User: The target is an HMA domain-containing protein from Bacteroidota, and the binder is a nanobody.
Target sequence: MKTLKIFIILLVLTTGIAKAQFTKAELQVSGLTCALCAKAAEKSLKSLPFIGEIKTDLIRNTYLLTFKPGEQVNFDQISKKVRDAGFFVNNLKATFNFAGIQVADNHFSYGGDTFQLMNAGKSPEGETALTIIDKGFAPKSVSKKYLGQLADTPASGSGRVYHVAI
Starting nanobody: QVKLQQSGGGLVQPGGSLRLSCAASESLSNFGRMGWYRQAPGNQRELVATIFRNGITAYADSVKGRFTISRDNAKNTVYLQMNNLEPGDTAVYYCNLVRPVDDGTIAEYWGQGTQVTVSS

Predicted starting complex, target first:
């Protein structure tokens, strides 16, 4: 009886400590051929309400995006901003904190969207980098490889289904 | 395969104006980014102005307020309006059109170059 009460108290304490969220992303962009072009693309990305700080690495053609706490991240909007500016998303690796998130059958839900883990051996814990492999987030050869192996999963409700790799 | 034909350069006095044109052999909607570069003797080629598919423009600090990039999609032509020209603007100007390729690379196309000379 006393051990059950202690267990319940510990469960309550752990549920209040951390928040599940996307915290940052590393965005690699093809077509980024000059510093002025990199600045214009950065300005386009900064217009998204959930993006806070952007650090640009021209050597690796990457942007390190920091997401605003508590804001819902929309990856399709990131891809659209990049493509509308005439660039190509080559890789998008987003860090997600799995605090309190249940992963069932390699799926988890966050912010009304569903995420399918393509290659998770164990349930992810804590901050884990997720590479989005859908069309518009990777070269055609990469996305076609993964999508060609799996049937398309319809969106549940109004949400979007993203396919991600660890 | 994409051909870019430039026109509109020449000799001008300081304070004068020129309009450069770059006609593409195919629709401008096929490109993500369009721009103008310049190269003076002994210097590296530098970006002067760019316009993206979504209409965003960007300019080098040395030409802001004096140069305007624009396009006419019906004529498949990109323009650079150059006002209040200075001797330091003397260079060969090149148009550049860029499209991303869905293998994660880019394709770049360059015009033949147009001499602009601002003689004091």
């Amino acid at each position: 009886m006393k051990t059950l009460k202690i267990f319940i108290i510990l469960l309550v304490l752990t549920t209040g400590i951390a928040k599940a969220q996307f915290t940052k992303a590393e965005l690699q962009v093809s077509g980024l051929t000059c510093a002025l072009c990199a600045k214009a693309a950065e300005k386009s990305l900064k217009s998204l309400p959930f993006i806070g700080e952007i650090k640009t690495d021209l050597i690796r053609n990457t942007y390190l995006l920091t997401f605003k706490p508590g804001e819902q991240v929309n990856f399709d909007q990131i891809s659209k901003k990049v493509r509308d500016a005439g660039f190509f998303v080559n890789n998008l690796k987003a860090t997600f904190n799995f605090a309190g998130i249940q992963v069932a059958d390699n799926h988890f839900s966050y912010g009304g969207d569903t995420f399918q883990l393509m290659n998770a051996g164990k349930s992810p814990e804590g901050e884990t980098a997720l590479t989005i492999i859908d069309k518009g987030f990777a070269p055609k050869s990469v996305s076609k490889k993964y999508l060609g192996q799996l049937a398309d999963t319809p969106a549940s409700g109004s949400g979007r289904v993203y396919h991600v790799a660890i | 395969q994409v051909k870019l034909q430039q026109s509109g350069g020449g000799l001008v006095q300081p304070g004068g104006s020129l309009r450069l044109s770059c006609a593409a052999s195919e629709s401008l909607s096929n490109f993500g980014r369009m721009g103008w570069y310049r190269q003076a003797p002994g210097n590296q080629r530098e970006l002067v102005a760019t316009i993206f598919r979504n209409g965003i423009t960007a300019y080098a600090d040395s030409v802001k307020g004096r140069f305007t990039i624009s396009r006419d999609n019906a004529k498949n032509t990109v323009y650079l309006q150059m006002n209040n020209l200075e001797p330091g603007d003397t260079a060969v100007y090149y148009c550049n059109l860029v499209r991303p390729v869905d293998d994660g690379t880019i394709a770049e196309y360059w015009g033949q170059g147009t001499q602009v000379t601002v003689s004091s």
How does the starting design sit?

Model: Every structure and every effect on binding discussed here is a prediction; nothing has been measured. Residues are numbered straight along each chain, not by an antibody scheme.

The nanobody sits across target helices and the loops beside them. In CDR1, R33 packs against C37. In CDR2, F52 lies on A40 and A85, and A58 on L36, which framework residue L47 also covers. In CDR3, P100 rests on G86, F87 and F88, while D102 pairs with K140 through a salt bridge and a backbone-to-backbone H-bond. The backbone of G104 H-bonds to S30, and I106 packs on G31. This design is the first reference.

User: A colleague thinks the G32E/D102Q/I106K mutant binds more poorly than the reference. Is that true?

Model: Yes, your colleague is right: it is predicted to be far worse, so the reference stays. G32 in CDR1 only grazes A85 and G86, whereas D102 holds K140 and I106 covers G31. The mutant has no reliable modelled pose, so its new contacts can't be read. A likely factor is that glutamine has no charge to offer K140, but the three changes aren't separated.

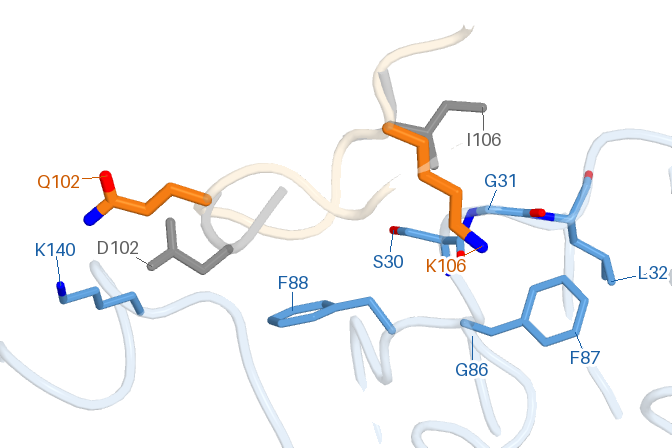
D102Q and I106K laid onto the earlier design's pose, near target residues G31, F88 and K140 (old side chains gray, new ones orange, target residues blue). Throughout, dashed lines are the polar contacts of just the one model drawn; the text counts only contacts that most of the models share.

User: Does binding get better or worse with G32P/N54T?

Model: Worse, most likely, by a plain predicted margin; the reference is unchanged. G32 lies lightly against A85 and G86, and N54 in CDR2 has only slight contact with S44 and D84. The model doesn't settle on where the new side chains go. With so little contact at stake beforehand, the contacts don't explain the loss, and neither change can be blamed alone.

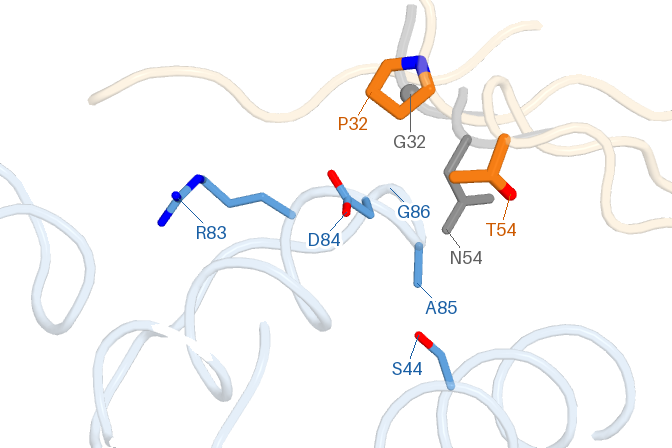
G32P and N54T, with target residues S44, D84, A85 and G86.

User: How does Y59I/V101F/D103M alter the way the binder recognises the target?

Model: Recognition worsens, and the predicted drop is large, so the reference stands. All three positions are at the fringe: Y59 in CDR2 brushes L36, while V101 and D103 in CDR3 brush F88 and P139. The mutant's placement is too uncertain to show what replaces those touches. Nothing in the contacts accounts for so large a drop.

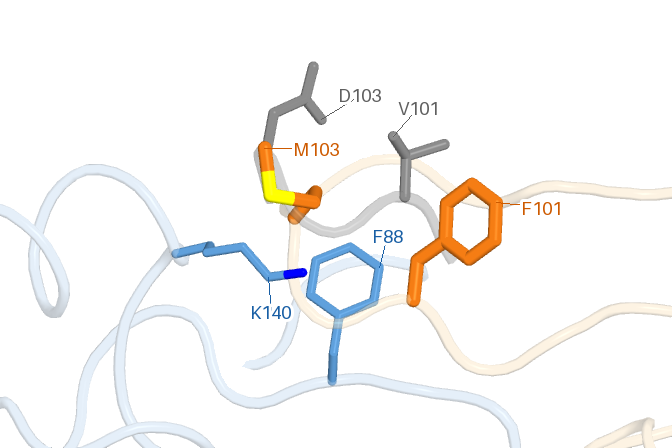
V101F and D103M, with target residues F88 and K140.

User: Which better describes N54S/D102S: a stronger binder than the reference, or a weaker one?

Model: A weaker one, according to the predictions, and the reference is kept. N54 makes only marginal contact with S44 and D84, but D102 has its salt bridge to K140. Serine is shorter and uncharged, so losing that attraction probably contributes. The mutant's own interface isn't predicted clearly enough to confirm it.

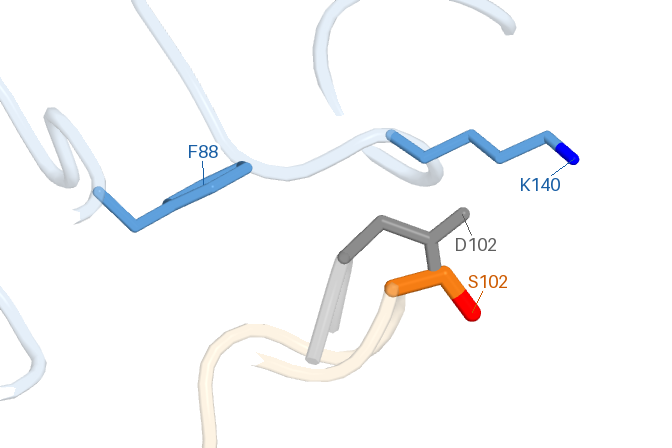
D102S laid onto the earlier design's pose, with target residues F88 and K140.

User: Would G32A/V101A/D102S be a gain or a loss?

Model: A loss, as predicted, and the reference holds. G32 and V101 start with faint contacts, to A85 and G86 and to F88 respectively. D102 is the one with a firm partner, K140, and serine again removes the charge, which may be part of the reason. No trustworthy pose emerges for the mutant, and the alanine changes can't be judged separately.

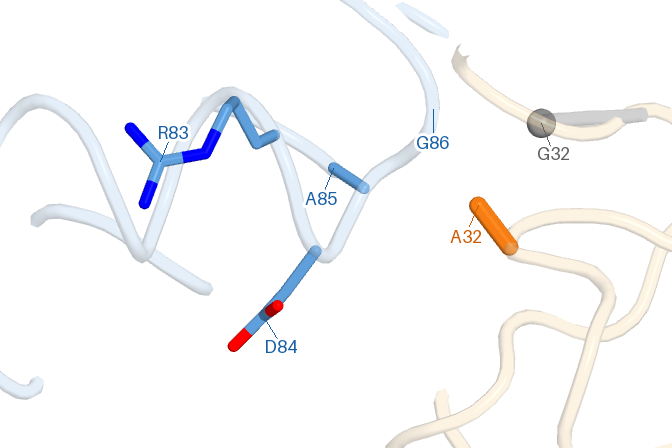
G32A, with target residues R83, D84, A85 and G86.

User: Where does Y59W/P100F stand relative to the reference?

Model: Behind the reference, by prediction, so it isn't carried forward. Y59 just reaches L36, while P100 packs on G86, F87 and F88. Both new side chains are large and aromatic, yet the model can't place them with confidence. The contacts give no clear reason for the loss, and the pair doesn't show which change is responsible.

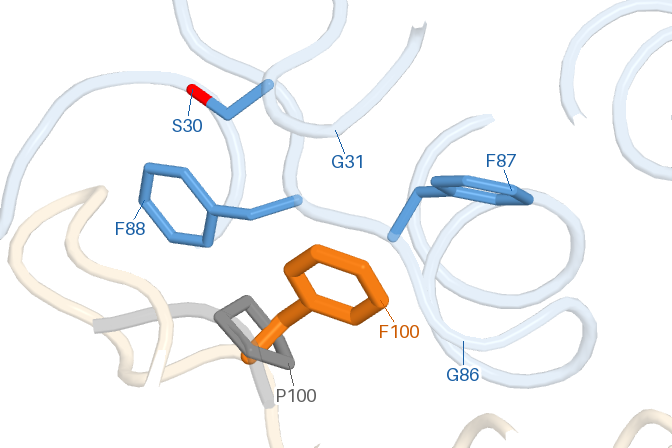
P100F, with target residues G86, F87 and F88.

User: Does F52N/N54R/Y59F bind more poorly than the reference, as my colleague expects?

Model: Yes, far more poorly, the predictions say, and the reference remains. F52 fills a nonpolar spot on A40 and A85; N54 and Y59 have only weak contacts, to S44 and D84 and to L36. Asparagine is smaller and polar, so it probably suits the alanines badly. That is an inference, since the mutant's pose is unclear and three changes came together.

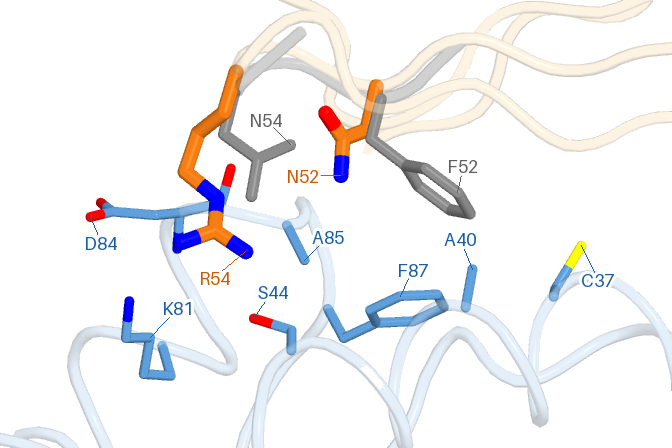
F52N and N54R laid onto the earlier design's pose, with target residues A40, S44, K81, D84 and A85.

User: Is binding better or worse with Y59N/D102G/D103N?

Model: Worse, most likely, and by a wide predicted margin; the reference stays. D102 is bound to K140, D103 skims P139, and Y59 skims L36. The mutant gives up two negative charges in CDR3 beside a lysine, a plausible cause of the loss. Its new contacts can't be assigned, so the share due to each change is unknown.

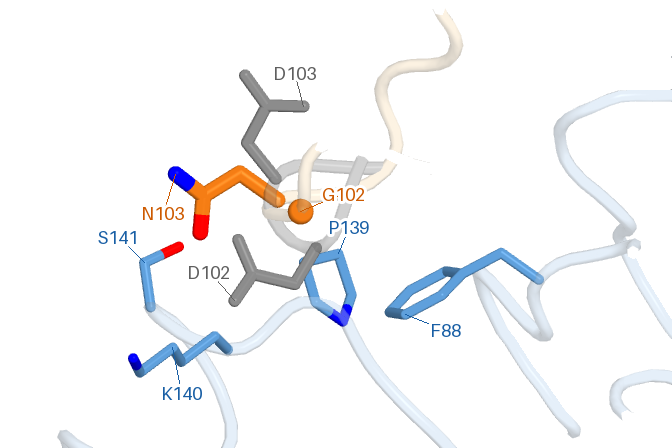
D102G and D103N laid onto the earlier design's pose, with target residues F88, P139, K140 and S141.

User: How does N54V/A58G change recognition?

Model: Recognition worsens, in the predictions, and the reference is retained. N54 touches S44 and D84 lightly, and A58 packs on L36 from CDR2. Glycine has no side chain to cover that leucine, which may cost something. Valine can't be cleared or blamed, because the two changes were made together and the pose is uncertain.

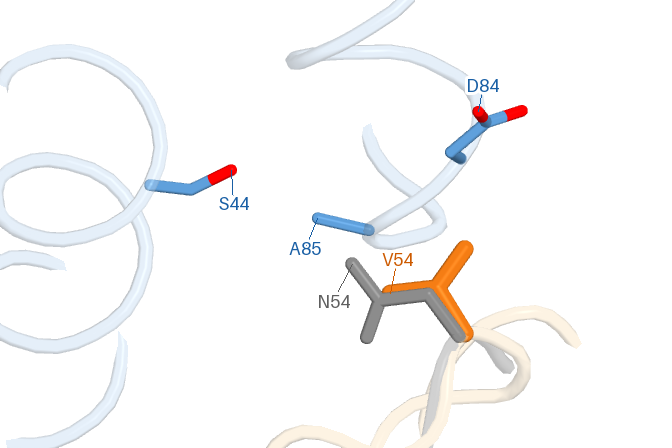
N54V laid onto the earlier design's pose, with target residues S44, D84 and A85.

User: Is G32S/F52Y a stronger binder than the reference, or a weaker one?

Model: A weaker one, and by a large predicted margin, so the reference doesn't move. G32 has slight contact with A85 and G86, while F52 packs on A40 and A85. Tyrosine keeps the ring but adds a polar hydroxyl, which may fit poorly against alanines. Without a dependable pose, that remains a guess, and serine may matter too.

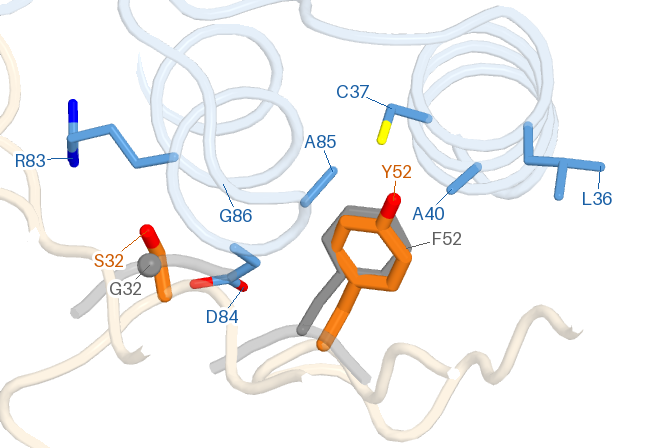
F52Y and G32S, with target residues A40, A85 and G86.

User: Would N54D/G104D be a gain or a loss?

Model: A gain, and a large one by prediction; this mutant becomes the reference. N54 barely met S44 and D84, whereas D54 H-bonds to S44 and forms a salt bridge with K81, both on target helices. G104 gives up its backbone H-bond to S30, and D104 packs on F88 instead. R33 trades C37 for F87 and an H-bond to the backbone of A85, while D102 loses its backbone H-bond with K140. The new charge pairing with K81 is a likely contributor, though the two changes aren't tested apart.

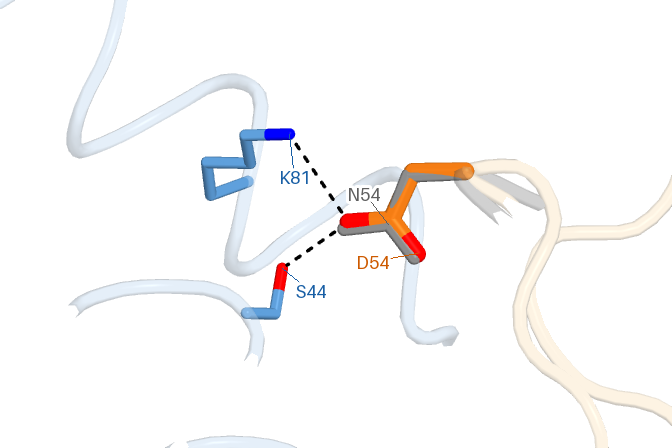
N54D, with the old binder laid onto the new pose, beside target residues S44 and K81.

User: Where does F52Y/R53E stand relative to this new reference?

Model: Far behind the reference, in the predictions, so it is dropped. F52 now packs on A40, A41, S44 and A85, and R53 beside it packs on D84 and forms a salt bridge with it. Glutamate would put a negative charge near the negative D84, so repulsion is a reasonable suspect. The mutant's pose is unresolved, and F52Y may share the blame.

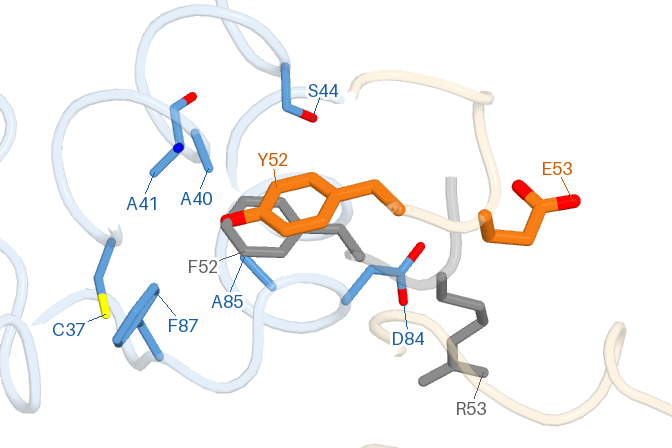
F52Y and R53E, with target residues A40, A41, S44, D84 and A85.

User: My colleague thinks G32P/P100F binds more poorly than the reference. Is that so?

Model: No, it is predicted to bind more strongly, and it becomes the reference. P32 packs on D84 and G86, where G32 had only light contact. P100 had been packing on R83 alone; F100 covers R83, G86 and F88, probably because its aromatic ring is larger. Nearby, D103 swaps a salt bridge with R83 for one with K135, and the D104 side chain H-bonds to the backbone of K140. Which change matters more is unresolved.

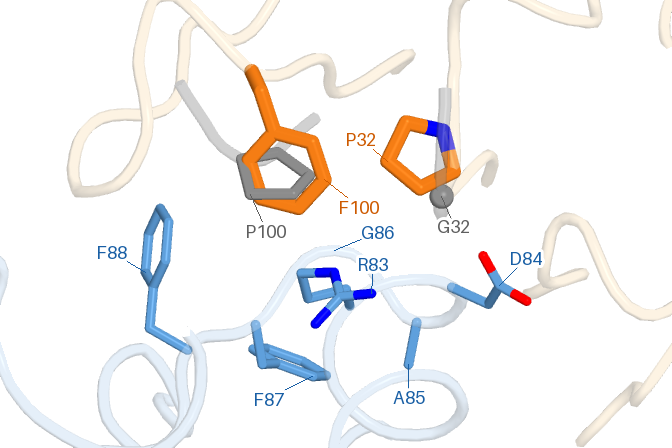
P100F and G32P, with target residues R83, D84, G86 and F88.

User: With F52L/D104E/I106T, does binding improve or suffer?

Model: It improves, most likely, and this mutant is the new reference. L52 keeps A40 and A85 but lets go of A41, S44 and F87. E104 keeps the side-chain H-bond to the backbone of K140, and T106 still packs on F88, as I106 did. R33 moves from A85 to C37. The contacts overall don't explain the predicted gain, and no single change can claim it.

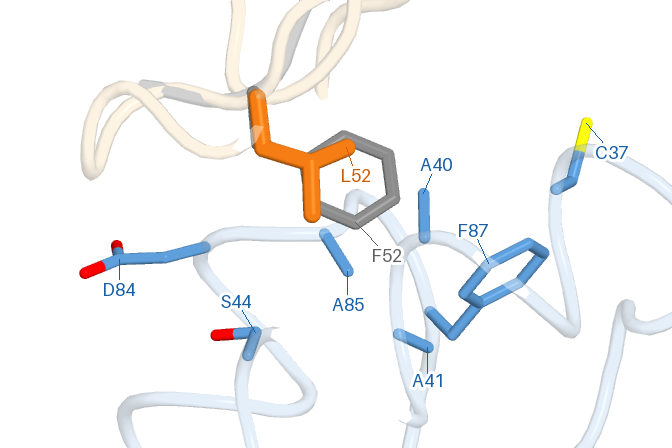
F52L, with target residues A40, A41, S44, A85 and F87.

User: How does L52G/F100W/T105N alter recognition?

Model: Recognition worsens greatly, by prediction, and the reference stays. L52 covers A40 and A85, but G52 merely grazes D84, so the missing side chain probably hurts. W100 keeps R83 and F88 but loses G86. N105 touches F88 as faintly as T105 did, and R33 loses C37. The changes came together, so their costs can't be divided.

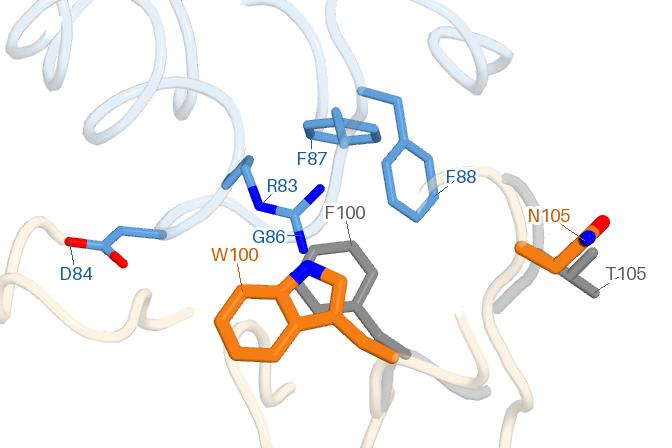
F100W and T105N, with target residues R83, G86, F87 and F88.

User: Is A58P/F100Y a stronger binder than the reference, or a weaker one?

Model: A weaker one, by a large predicted margin, so the reference is kept. On paper the swapped residues do well: P58 holds L36 and A40 and adds K43, while Y100 keeps R83, G86 and F88 and adds side-chain H-bonds to the backbone of R83 and F87. Elsewhere R33 loses C37, and T57 loses its backbone H-bond to K43. Those losses seem too modest to explain the result.

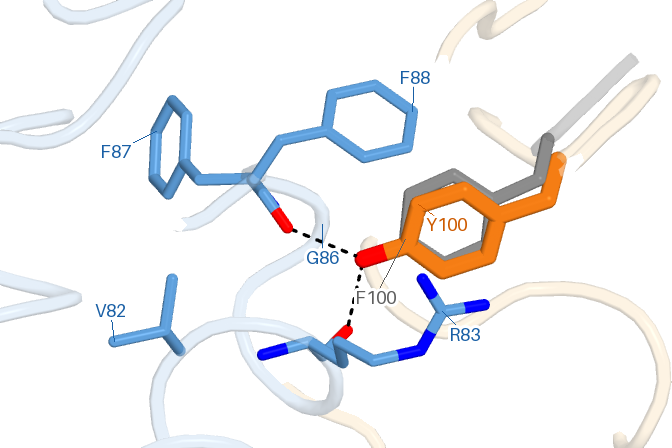
F100Y, with target residues R83, G86, F87 and F88.

User: Which design is best overall, then?

Model: The F52L/D104E/I106T mutant, which also carries G32P, N54D and P100F. It is predicted to be far better than the starting design, with a confidently modelled interface.
Best design: QVKLQQSGGGLVQPGGSLRLSCAASESLSNFPRMGWYRQAPGNQRELVATILRDGITAYADSVKGRFTISRDNAKNTVYLQMNNLEPGDTAVYYCNLVRFVDDETTAEYWGQGTQVTVSS

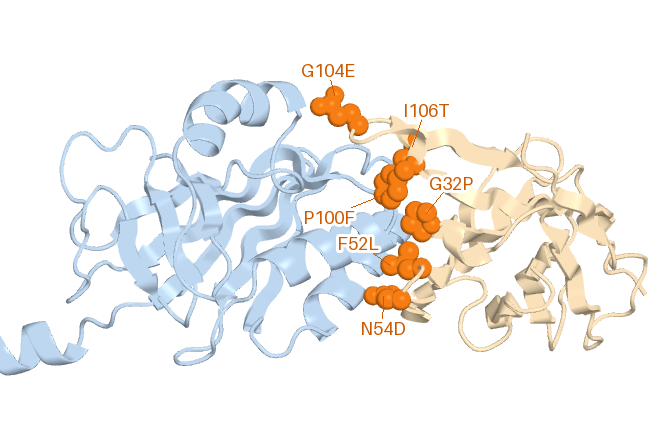
The whole complex, target pale blue and binder pale orange, with the side chains that differ from the start as orange spheres.

User: What does this target want from a binder?

Model: The predictions favor a nonpolar CDR2 surface flanked by well-placed charges. At 52, a side chain that covers A40 and A85 is preferred: phenylalanine and leucine both appear in references, while asparagine, glycine and tyrosine appear only in losing mutants. A58 is best left alone, since both glycine and proline there came with losses.

For charge, keep R53 facing D84 and aspartate at 54 facing K81 and S44; threonine, serine, arginine and valine at 54 all sat in losing mutants. In CDR3, keep D103, which pairs with K135, and an acid at 104, which reaches the K140 backbone. Every replacement of D102 lost, though its K140 contact isn't part of the final interface, so keeping it is the cautious choice.

At 100, phenylalanine covers R83, G86 and F88, but it lost alongside Y59W and gained alongside G32P, so context matters. Tryptophan and tyrosine there came with large losses. Proline at 32 is similarly mixed: it lost with N54T and gained with P100F. Y59 has little contact, yet every mutant that changed it lost. Avoid uncharged or reversed substitutes at the salt bridges, and polar or missing side chains at 52. Because most changes were made in groups, these are leanings, not rules.